Designing a nanobody against a DUF5655 domain-containing protein from Agreia

Target sequence: MTLAARGIPDGLTVSLHRARIRPGMEDEATRWMQMLNERHDEAVATLDRERMAIEIVFRSSEPTGDHLTWVTVRGPGEDVGTSAHPLDVDHLEYDRRVRLPGWTTAEVHLLLAPEPVLAAITDWARVSRST

Starting nanobody: DVQLQASGGGSVQAGGSLRLSCVASQNIEDLFSVGWYRQVPGSQRERVALILEEKIAYAGSVEGRFTISRDNAKNSIYLQMNNLKPEDSAVYYCRALDDVIYWGQGTQVTVSS

Predicted starting complex, target first:
Amino acid sequence: MTLAARGIPDGLTVSLHRARIRPGMEDEATRWMQMLNERHDEAVATLDRERMAIEIVFRSSEPTGDHLTWVTVRGPGEDVGTSAHPLDVDHLEYDRRVRLPGWTTAEVHLLLAPEPVLAAITDWARVSRST
Amino acid sequence: DVQLQASGGGSVQAGGSLRLSCVASQNIEDLFSVGWYRQVPGSQRERVALILEEKIAYAGSVEGRFTISRDNAKNSIYLQMNNLKPEDSAVYYCRALDDVIYWGQGTQVTVSS
């Protein structure tokens, strides 16, 4: 028996993906995040195609090395890997150089958001249909 | 290590065409991305065209005028540049990405008005 996570509407995907920064790529990881922050409006513009309502990136220093963690909340949309948008191309190339292959994921168990916030998230994340 | 040998630069009048070639020392199908960048003095290198796996991306300023292609049998990447403008004048660099970035030597393109 699989228990459904409370507070996650149908169609909404909540994910945590974590990976190590390749040893020696710590400065390159900084440049990667700096690029995304400097081109923030451009980065936000790429979220619509992916139906990405929230994307948060964390960096942590640990005894085993530096890590990057993505927390995402999205609806059904296109994958970043299929994007030809210039920022996404730069992002994918940084990912290839900086991230040690392999993802650690986590199982989502609960989403808490006040109703007006959740409504905005679900409205954005749902695919707009014209037919 | 990937070594890249770029060629095909030269001088042309505005409206003209040039074809740049780049030969790689390794099988280009194994590279994550291959492409062309350009640089004018005093500026950083800018991406012109890129093949990333199966996707092709162009700078907005060259879209519709430039075409990137590859020939896997010859380990070569090409940039066909049509309807050249003076602002296309730059040193053009072939670039590849595996887990690290590799640059070829530059080839000068000069477009006179």
């Amino acid at each position: 028996m699989t228990l459904a996570a409370r507070g996650i509407p149908d169609g909404l995907t909540v994910s945590l993906h974590r990976a190590r920064i390749r040893p020696g790529m710590e400065d390159e990881a900084t440049r990667w995040m700096q690029m995304l922050n400097e081109r923030h409006d451009e980065a936000v513009a790429t979220l619509d195609r992916e139906r990405m309502a929230i994307e948060i990136v964390f960096r942590s220093s640990e005894p085993t090395g530096d890590h990057l963690t993505w927390v995402t909340v999205r609806g059904p949309g296109e994958d970043v890997g299929t994007s030809a948008h210039p920022l996404d191309v730069d992002h994918l190339e940084y990912d290839r150089r900086v991230r040690l292959p392999g993802w650690t994921t986590a199982e989502v168990h609960l989403l808490l958001a006040p109703e007006p916030v959740l409504a905005a998230i679900t409205d954005w994340a749902r695919v707009s249909r014209s037919t | 290590d990937v070594q890249l040998q770029a060629s095909g630069g030269g001088s042309v009048q505005a409206g003209g065409s040039l074809r740049l070639s780049c030969v790689a020392s390794q099988n280009i199908e194994d590279l994550f991305s291959v492409g062309w960048y350009r640089q004018v003095p005093g500026s950083q290198r800018e991406r012109v065209a890129l093949i990333l796996e199966e996707k092709i991306a162009y700078a907005g300023s060259v879209e519709g005028r430039f075409t990137i292609s590859r020939d896997n049998a010859k380990n070569s990447i090409y940039l066909q540049m049509n309807n050249l403008k003076p602002e296309d004048s730059a040193v053009y660099y072939c670039r590849a990405l595996d887990d690290v970035i590799y640059w070829g030597q530059g080839t000068q393109v000069t477009v006179s008005s």

The site is mostly helical. The target offers a nonpolar patch at Val89 and Leu92, acidic Asp90 and Glu93, and basic Arg96, Arg97 and Arg22, with residues 81 to 86 along one side. The nanobody meets it with all three CDR loops and framework Arg47. Residues are numbered sequentially along each chain, without an antibody numbering scheme.

Every structure and binding outcome here is computed, and none is measured. Each variant is compared with its parent, the best design up to that point.

In what direction, if any, does glutamate in place of the binder's Asp98 move predicted binding? It stays about level. This CDR3 residue hydrogen bonds to the target's Arg96 through its own backbone, both before and after. A longer side chain of the same charge need not disturb such a bond. The parent stays.

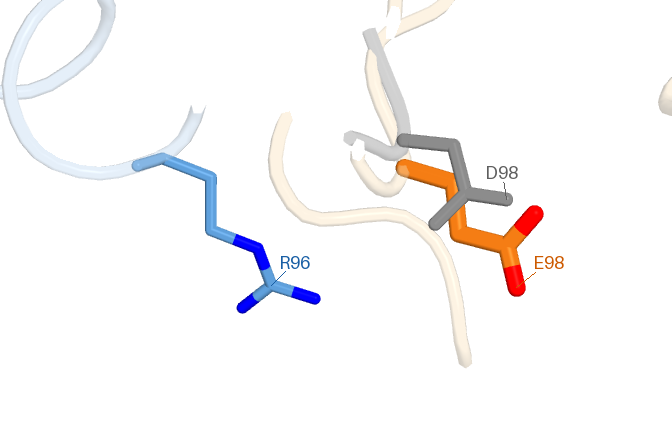
Glutamate in place of Asp98 near the target's Arg96, with the old side chain gray, the new one orange and target residues blue. The close-ups each come from a single predicted structure, whose polar contacts are dashed; the description keeps to bonds found in a majority of the models.

Is threonine in place of the binder's Asp99 a predicted upgrade? Yes, it is. The aspartate in CDR3 forms salt bridges with the target's Arg22 and Arg96, whereas the small, neutral threonine only grazes those residues and Arg97. Losing salt bridges looks costly, but the binder's Arg95 also ceases to sit close to the target's Arg97, and relief of that repulsion may contribute. This variant becomes the parent.

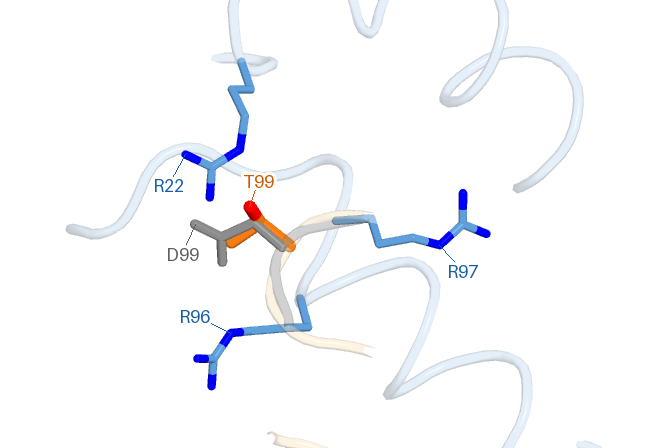
Threonine in place of Asp99, with the target's Arg22, Arg96 and Arg97.

Up, down or flat: how do lysine in place of the binder's Ser33 and tryptophan in place of its Leu50 affect predicted binding? Far down, with no reliable binding pose. In the parent, Ser33 in CDR1 hydrogen bonds to the target's Glu93, and Leu50 in CDR2 lightly brushes Val89 and Glu93. Both replacements are larger and may crowd the helix, though either could be responsible. The parent stays.

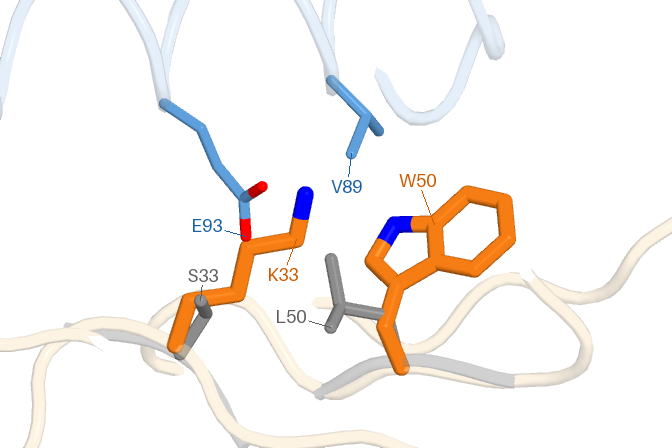
Lysine in place of Ser33 and tryptophan in place of Leu50, overlaid on the parent's pose by the target's Val89 and Glu93.

Which way does valine in place of the binder's Ala57 move predicted binding? Upward. The alanine in CDR2 hardly reaches the target's Ala84 and Val89, while valine rests against both. The binder's Lys55 also gains a hydrogen bond to the backbone of the target's Ser83. A modestly larger nonpolar side chain seems to fill spare room here. The change is carried forward.

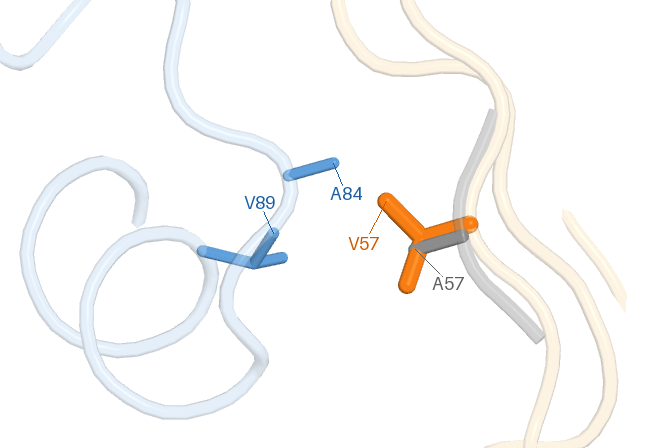
Valine in place of Ala57, with the target's Ala84 and Val89.

Are methionine in place of the binder's Leu52 and valine in place of its Leu97 an upgrade together? Yes, the pair is predicted to bind better. In CDR2, methionine keeps leucine's contacts with the target's Val89 and Leu92 and extends to Glu93. In CDR3, the shorter valine still lies against the target's Glu93 and Arg97 but lets go of Arg96. Methionine's flexible chain may follow the helix more closely, but neither change can be credited alone. Both enter the parent.

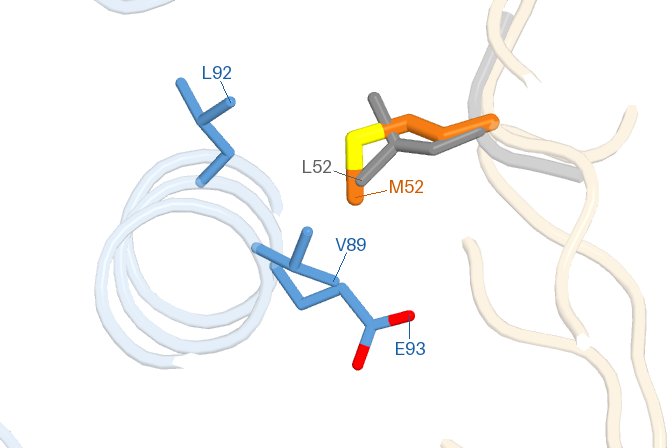
Methionine in place of Leu52, with the target's Val89, Leu92 and Glu93.

Up, down or flat: what is predicted for threonine in place of the binder's Ser33 with methionine in place of its Arg95? Sharply down, and the complex cannot be placed with confidence. Both original residues hold the target's Glu93, serine by a hydrogen bond and arginine, from CDR3, by a salt bridge. Threonine keeps a hydroxyl but adds a branch, and methionine has no charge. The pair probably leaves that carboxylate poorly partnered. Neither change is kept.

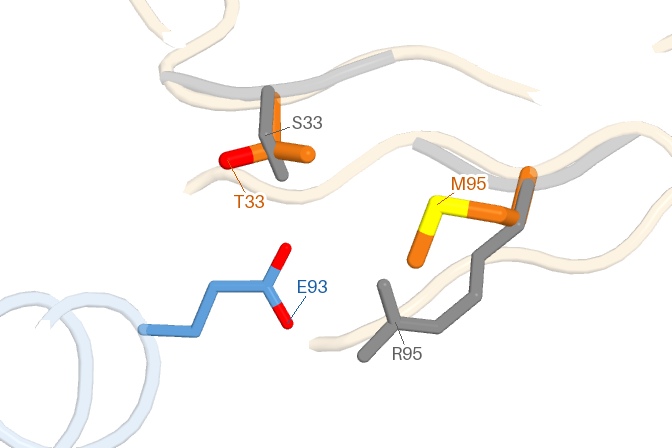
Threonine in place of Ser33 and methionine in place of Arg95, overlaid on the parent's pose by the target's Glu93.

In what direction do methionine in place of the binder's Phe32 and alanine in place of its Val57 move predicted binding? Steeply downward, leaving no dependable pose. The CDR1 phenylalanine lies across the target's Leu92, Glu93 and Arg96, and Val57 covers Ala84 and Val89. Returning to alanine undoes an earlier gain, and losing the aromatic ring may add to the damage, but their shares are unknown. The parent stays.

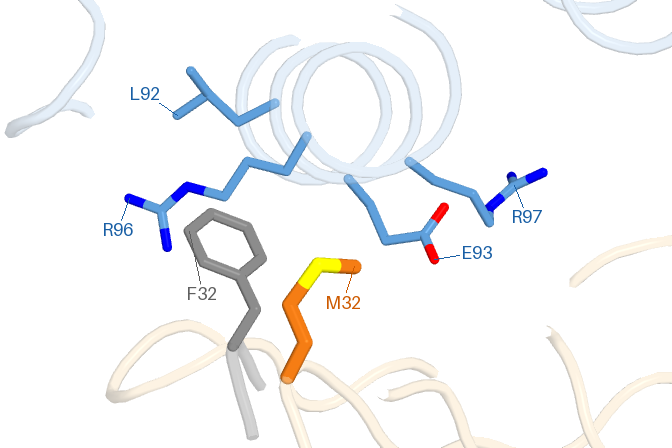
Methionine in place of Phe32, with the target's Leu92, Glu93, Arg96 and Arg97.

Is isoleucine in place of the binder's Asp98, with leucine in place of its Thr99, a predicted upgrade? No, it is a large downgrade, with no convincing pose. In the current parent, Asp98 forms a salt bridge with the target's Arg96, and Thr99 leans on Arg22. The pair removes that bridge and sets greasy side chains beside arginines, a plausible mismatch that cannot be pinned on one change. Both are dropped.

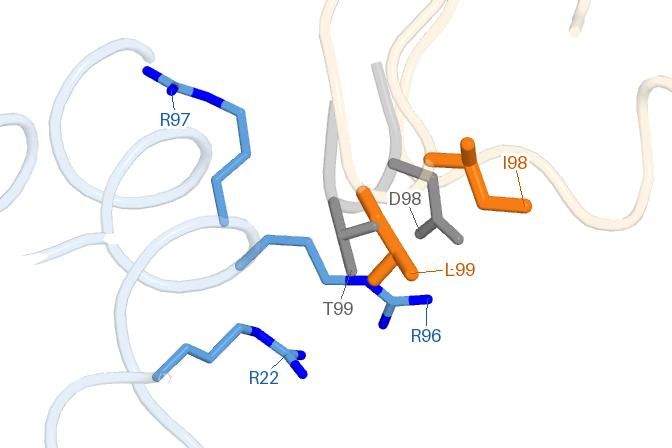
Isoleucine in place of Asp98 and leucine in place of Thr99, overlaid on the parent's pose by the target's Arg22, Arg96 and Arg97.

Up, down or flat: how does leucine in place of the binder's Phe32 affect predicted binding? Far down. Leucine keeps the contact with the target's Arg96 but loses Leu92 and Glu93. Elsewhere, the binder's Lys55 stops pressing on the target's Ser83, and Val57 leaves Ala84. The binder's Glu53 gains a salt bridge to Arg96 while Asp98 loses its own. Being nonpolar is apparently insufficient here, and the broad ring may help seat the whole interface. The parent stays.

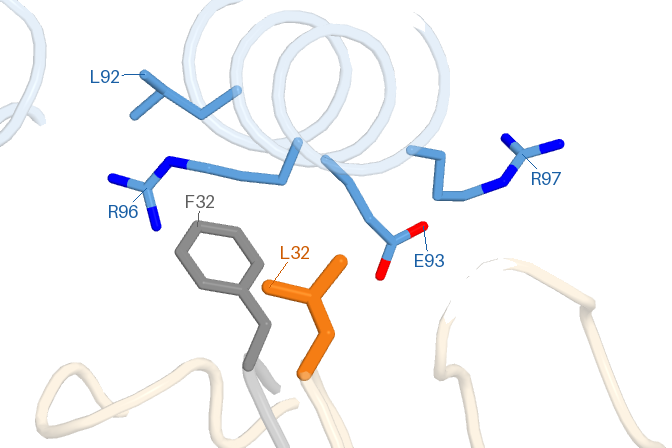
Leucine in place of Phe32, with the target's Leu92, Glu93, Arg96 and Arg97.

Which way does proline in place of the binder's Phe32 move predicted binding? A long way downward, with no trustworthy pose. Proline's small ring folds back onto its own backbone, so it is unlikely to span the target's Leu92, Glu93 and Arg96 as phenylalanine does. It may also bend CDR1. The change is dropped.

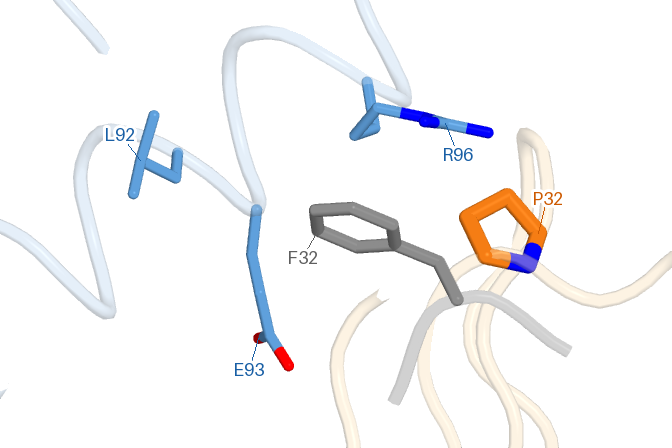
Proline in place of Phe32, with the target's Leu92, Glu93 and Arg96.

Is tyrosine in place of the binder's Val57 a predicted upgrade? No, it is a downgrade. Tyrosine keeps the contacts with the target's Ala84 and Val89 and hydrogen bonds to the backbone of Ser83. However, the binder's Lys55 loses both its hydrogen bond and its packing at Ser83. The large ring appears to displace a useful neighbor, suggesting that this spot suits something between alanine and tyrosine in size. Valine stays.

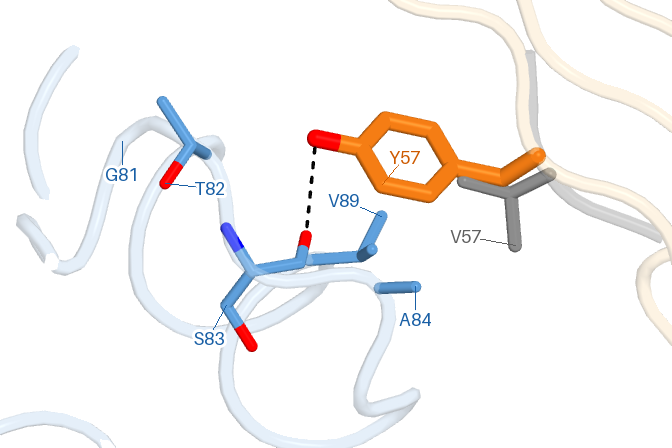
Tyrosine in place of Val57, with the target's Gly81, Thr82, Ser83, Ala84 and Val89.

Up, down or flat: what does phenylalanine in place of the binder's Ile101 do to predicted binding? Down. Either side chain at this CDR3 position rests on the target's Arg97. With phenylalanine, the binder's Val97 loses touch with the target's Glu93, while Lys55 picks up Thr82. The ring may nudge CDR3 out of position, though these small shifts do not fully explain the result. Isoleucine stays.

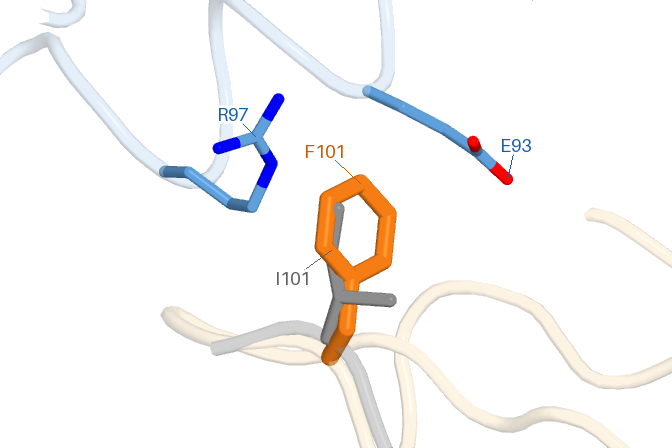
Phenylalanine in place of Ile101, with the target's Glu93 and Arg97.

In what direction does asparagine in place of the binder's Phe32 move predicted binding? Strongly downward, and no credible pose emerges. A short polar amide is a poor substitute for a flat ring against the target's Leu92 and the carbon chains of Glu93 and Arg96. As with leucine and proline, lost coverage is a likely cause. The parent stays.

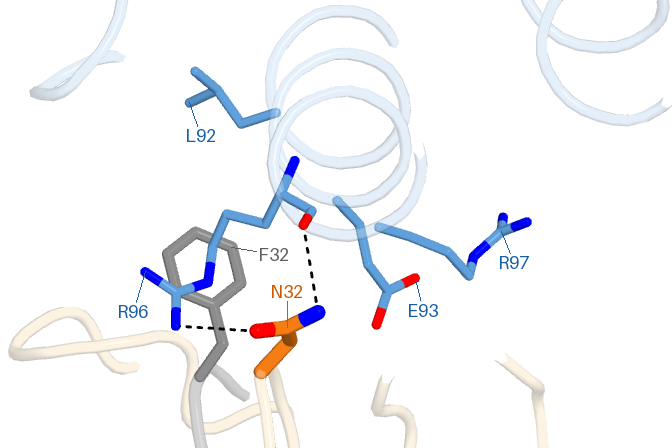
Asparagine in place of Phe32, with the target's Leu92, Glu93, Arg96 and Arg97.

Are methionine in place of the binder's Leu50 and arginine in place of its Val97 a predicted upgrade? No, they are a severe downgrade, and the pose becomes uncertain. In this parent, Leu50 sits against the target's Val89, and Val97 against its Glu93 and Arg97. A long, positive side chain beside the target's arginines could crowd and repel them, although the methionine may also play a part. Neither is kept.

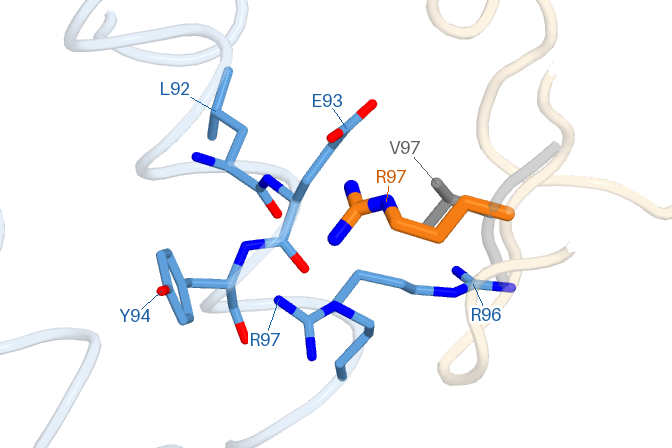
Arginine in place of Val97, overlaid on the parent's pose by the target's Leu92, Glu93, Tyr94, Arg96 and Arg97.

Up, down or flat: how does glutamate in place of the binder's Thr99 affect predicted binding? Essentially flat. Glutamate keeps the contact with the target's Arg22 and adds a salt bridge to it. The attraction may be offset by the cost of drawing charges away from water. This also suggests that negative charge alone was not the trouble with the original aspartate. Threonine stays.

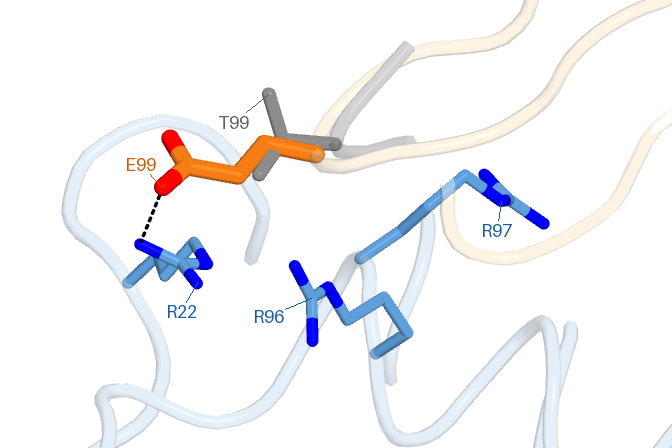
Glutamate in place of Thr99, with the target's Arg22, Arg96 and Arg97.

Which way do leucine in place of the binder's Val97 and glutamate in place of its Val100 move predicted binding? Neither way to speak of. Leucine regains the target's Arg96 alongside Glu93 and Arg97, and the binder's Lys55 picks up Thr82. At CDR3 position 100, valine only skims the target's Arg97, and glutamate only skims Arg97 and Met25. Both changes seem tolerated, though opposing effects could cancel. The parent stays.

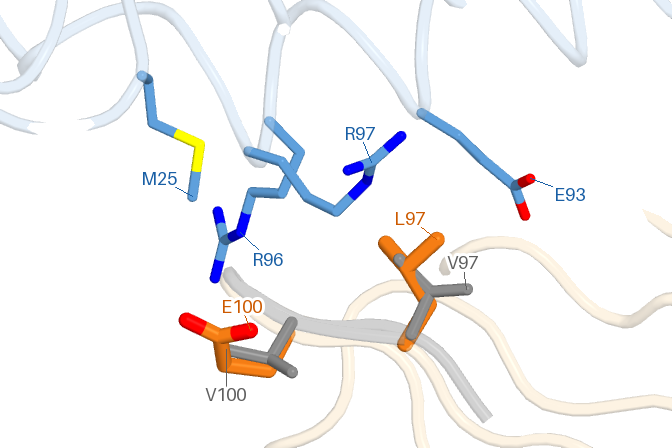
Leucine in place of Val97 and glutamate in place of Val100, with the target's Met25, Glu93, Arg96 and Arg97.

The best design overall carries Met52, Val57, Val97 and Thr99. It is predicted to bind far better than the starting nanobody, with moderate confidence in the modelled interface.

Final nanobody: DVQLQASGGGSVQAGGSLRLSCVASQNIEDLFSVGWYRQVPGSQRERVALIMEEKIVYAGSVEGRFTISRDNAKNSIYLQMNNLKPEDSAVYYCRAVDTVIYWGQGTQVTVSS

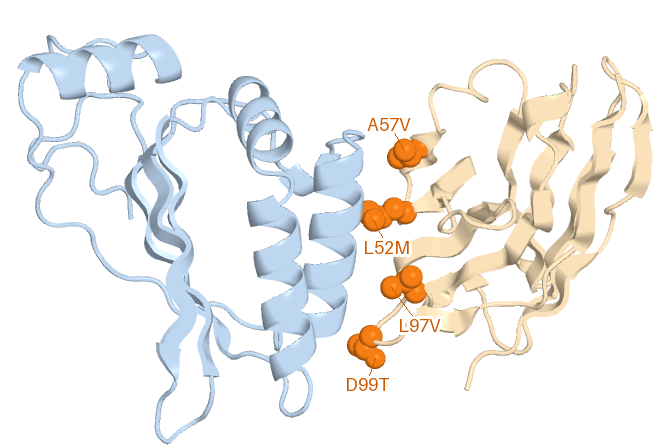
The whole final complex, with the target pale blue, the binder pale orange and the side chains that differ from the start as orange spheres.

The predictions favor a binder that covers the target's helix from Val89 to Arg97 with well-fitted nonpolar side chains. Binder position 32 needs phenylalanine's broad ring over the target's Leu92, Glu93 and Arg96, since leucine, proline and asparagine each fare far worse. Around the target's Val89, the favored binder has Leu50, Met52 and a medium-sized Val57. Against the target's Arg97, it has valine or perhaps leucine at 97 and isoleucine at 101.

The favored design also gives the target's charges partners. The binder's Ser33 and Arg95 hold Glu93, its Arg47 holds Asp90, and its Asp98 holds Arg96, while its Lys55 bonds to the target's backbone at Gly81 and Ser83. These roles rest mainly on the modelled contacts and on paired changes. Binder position 99 does about equally well with threonine or glutamate, and a salt bridge there brings no clear predicted gain.

The predictions argue against tyrosine at binder position 57 and phenylalanine at 101. Less certainly, because the changes come in pairs, they argue against more bulk at 33 and 50, losing the charge at 95, arginine at 97, and greasy side chains at 98 and 99.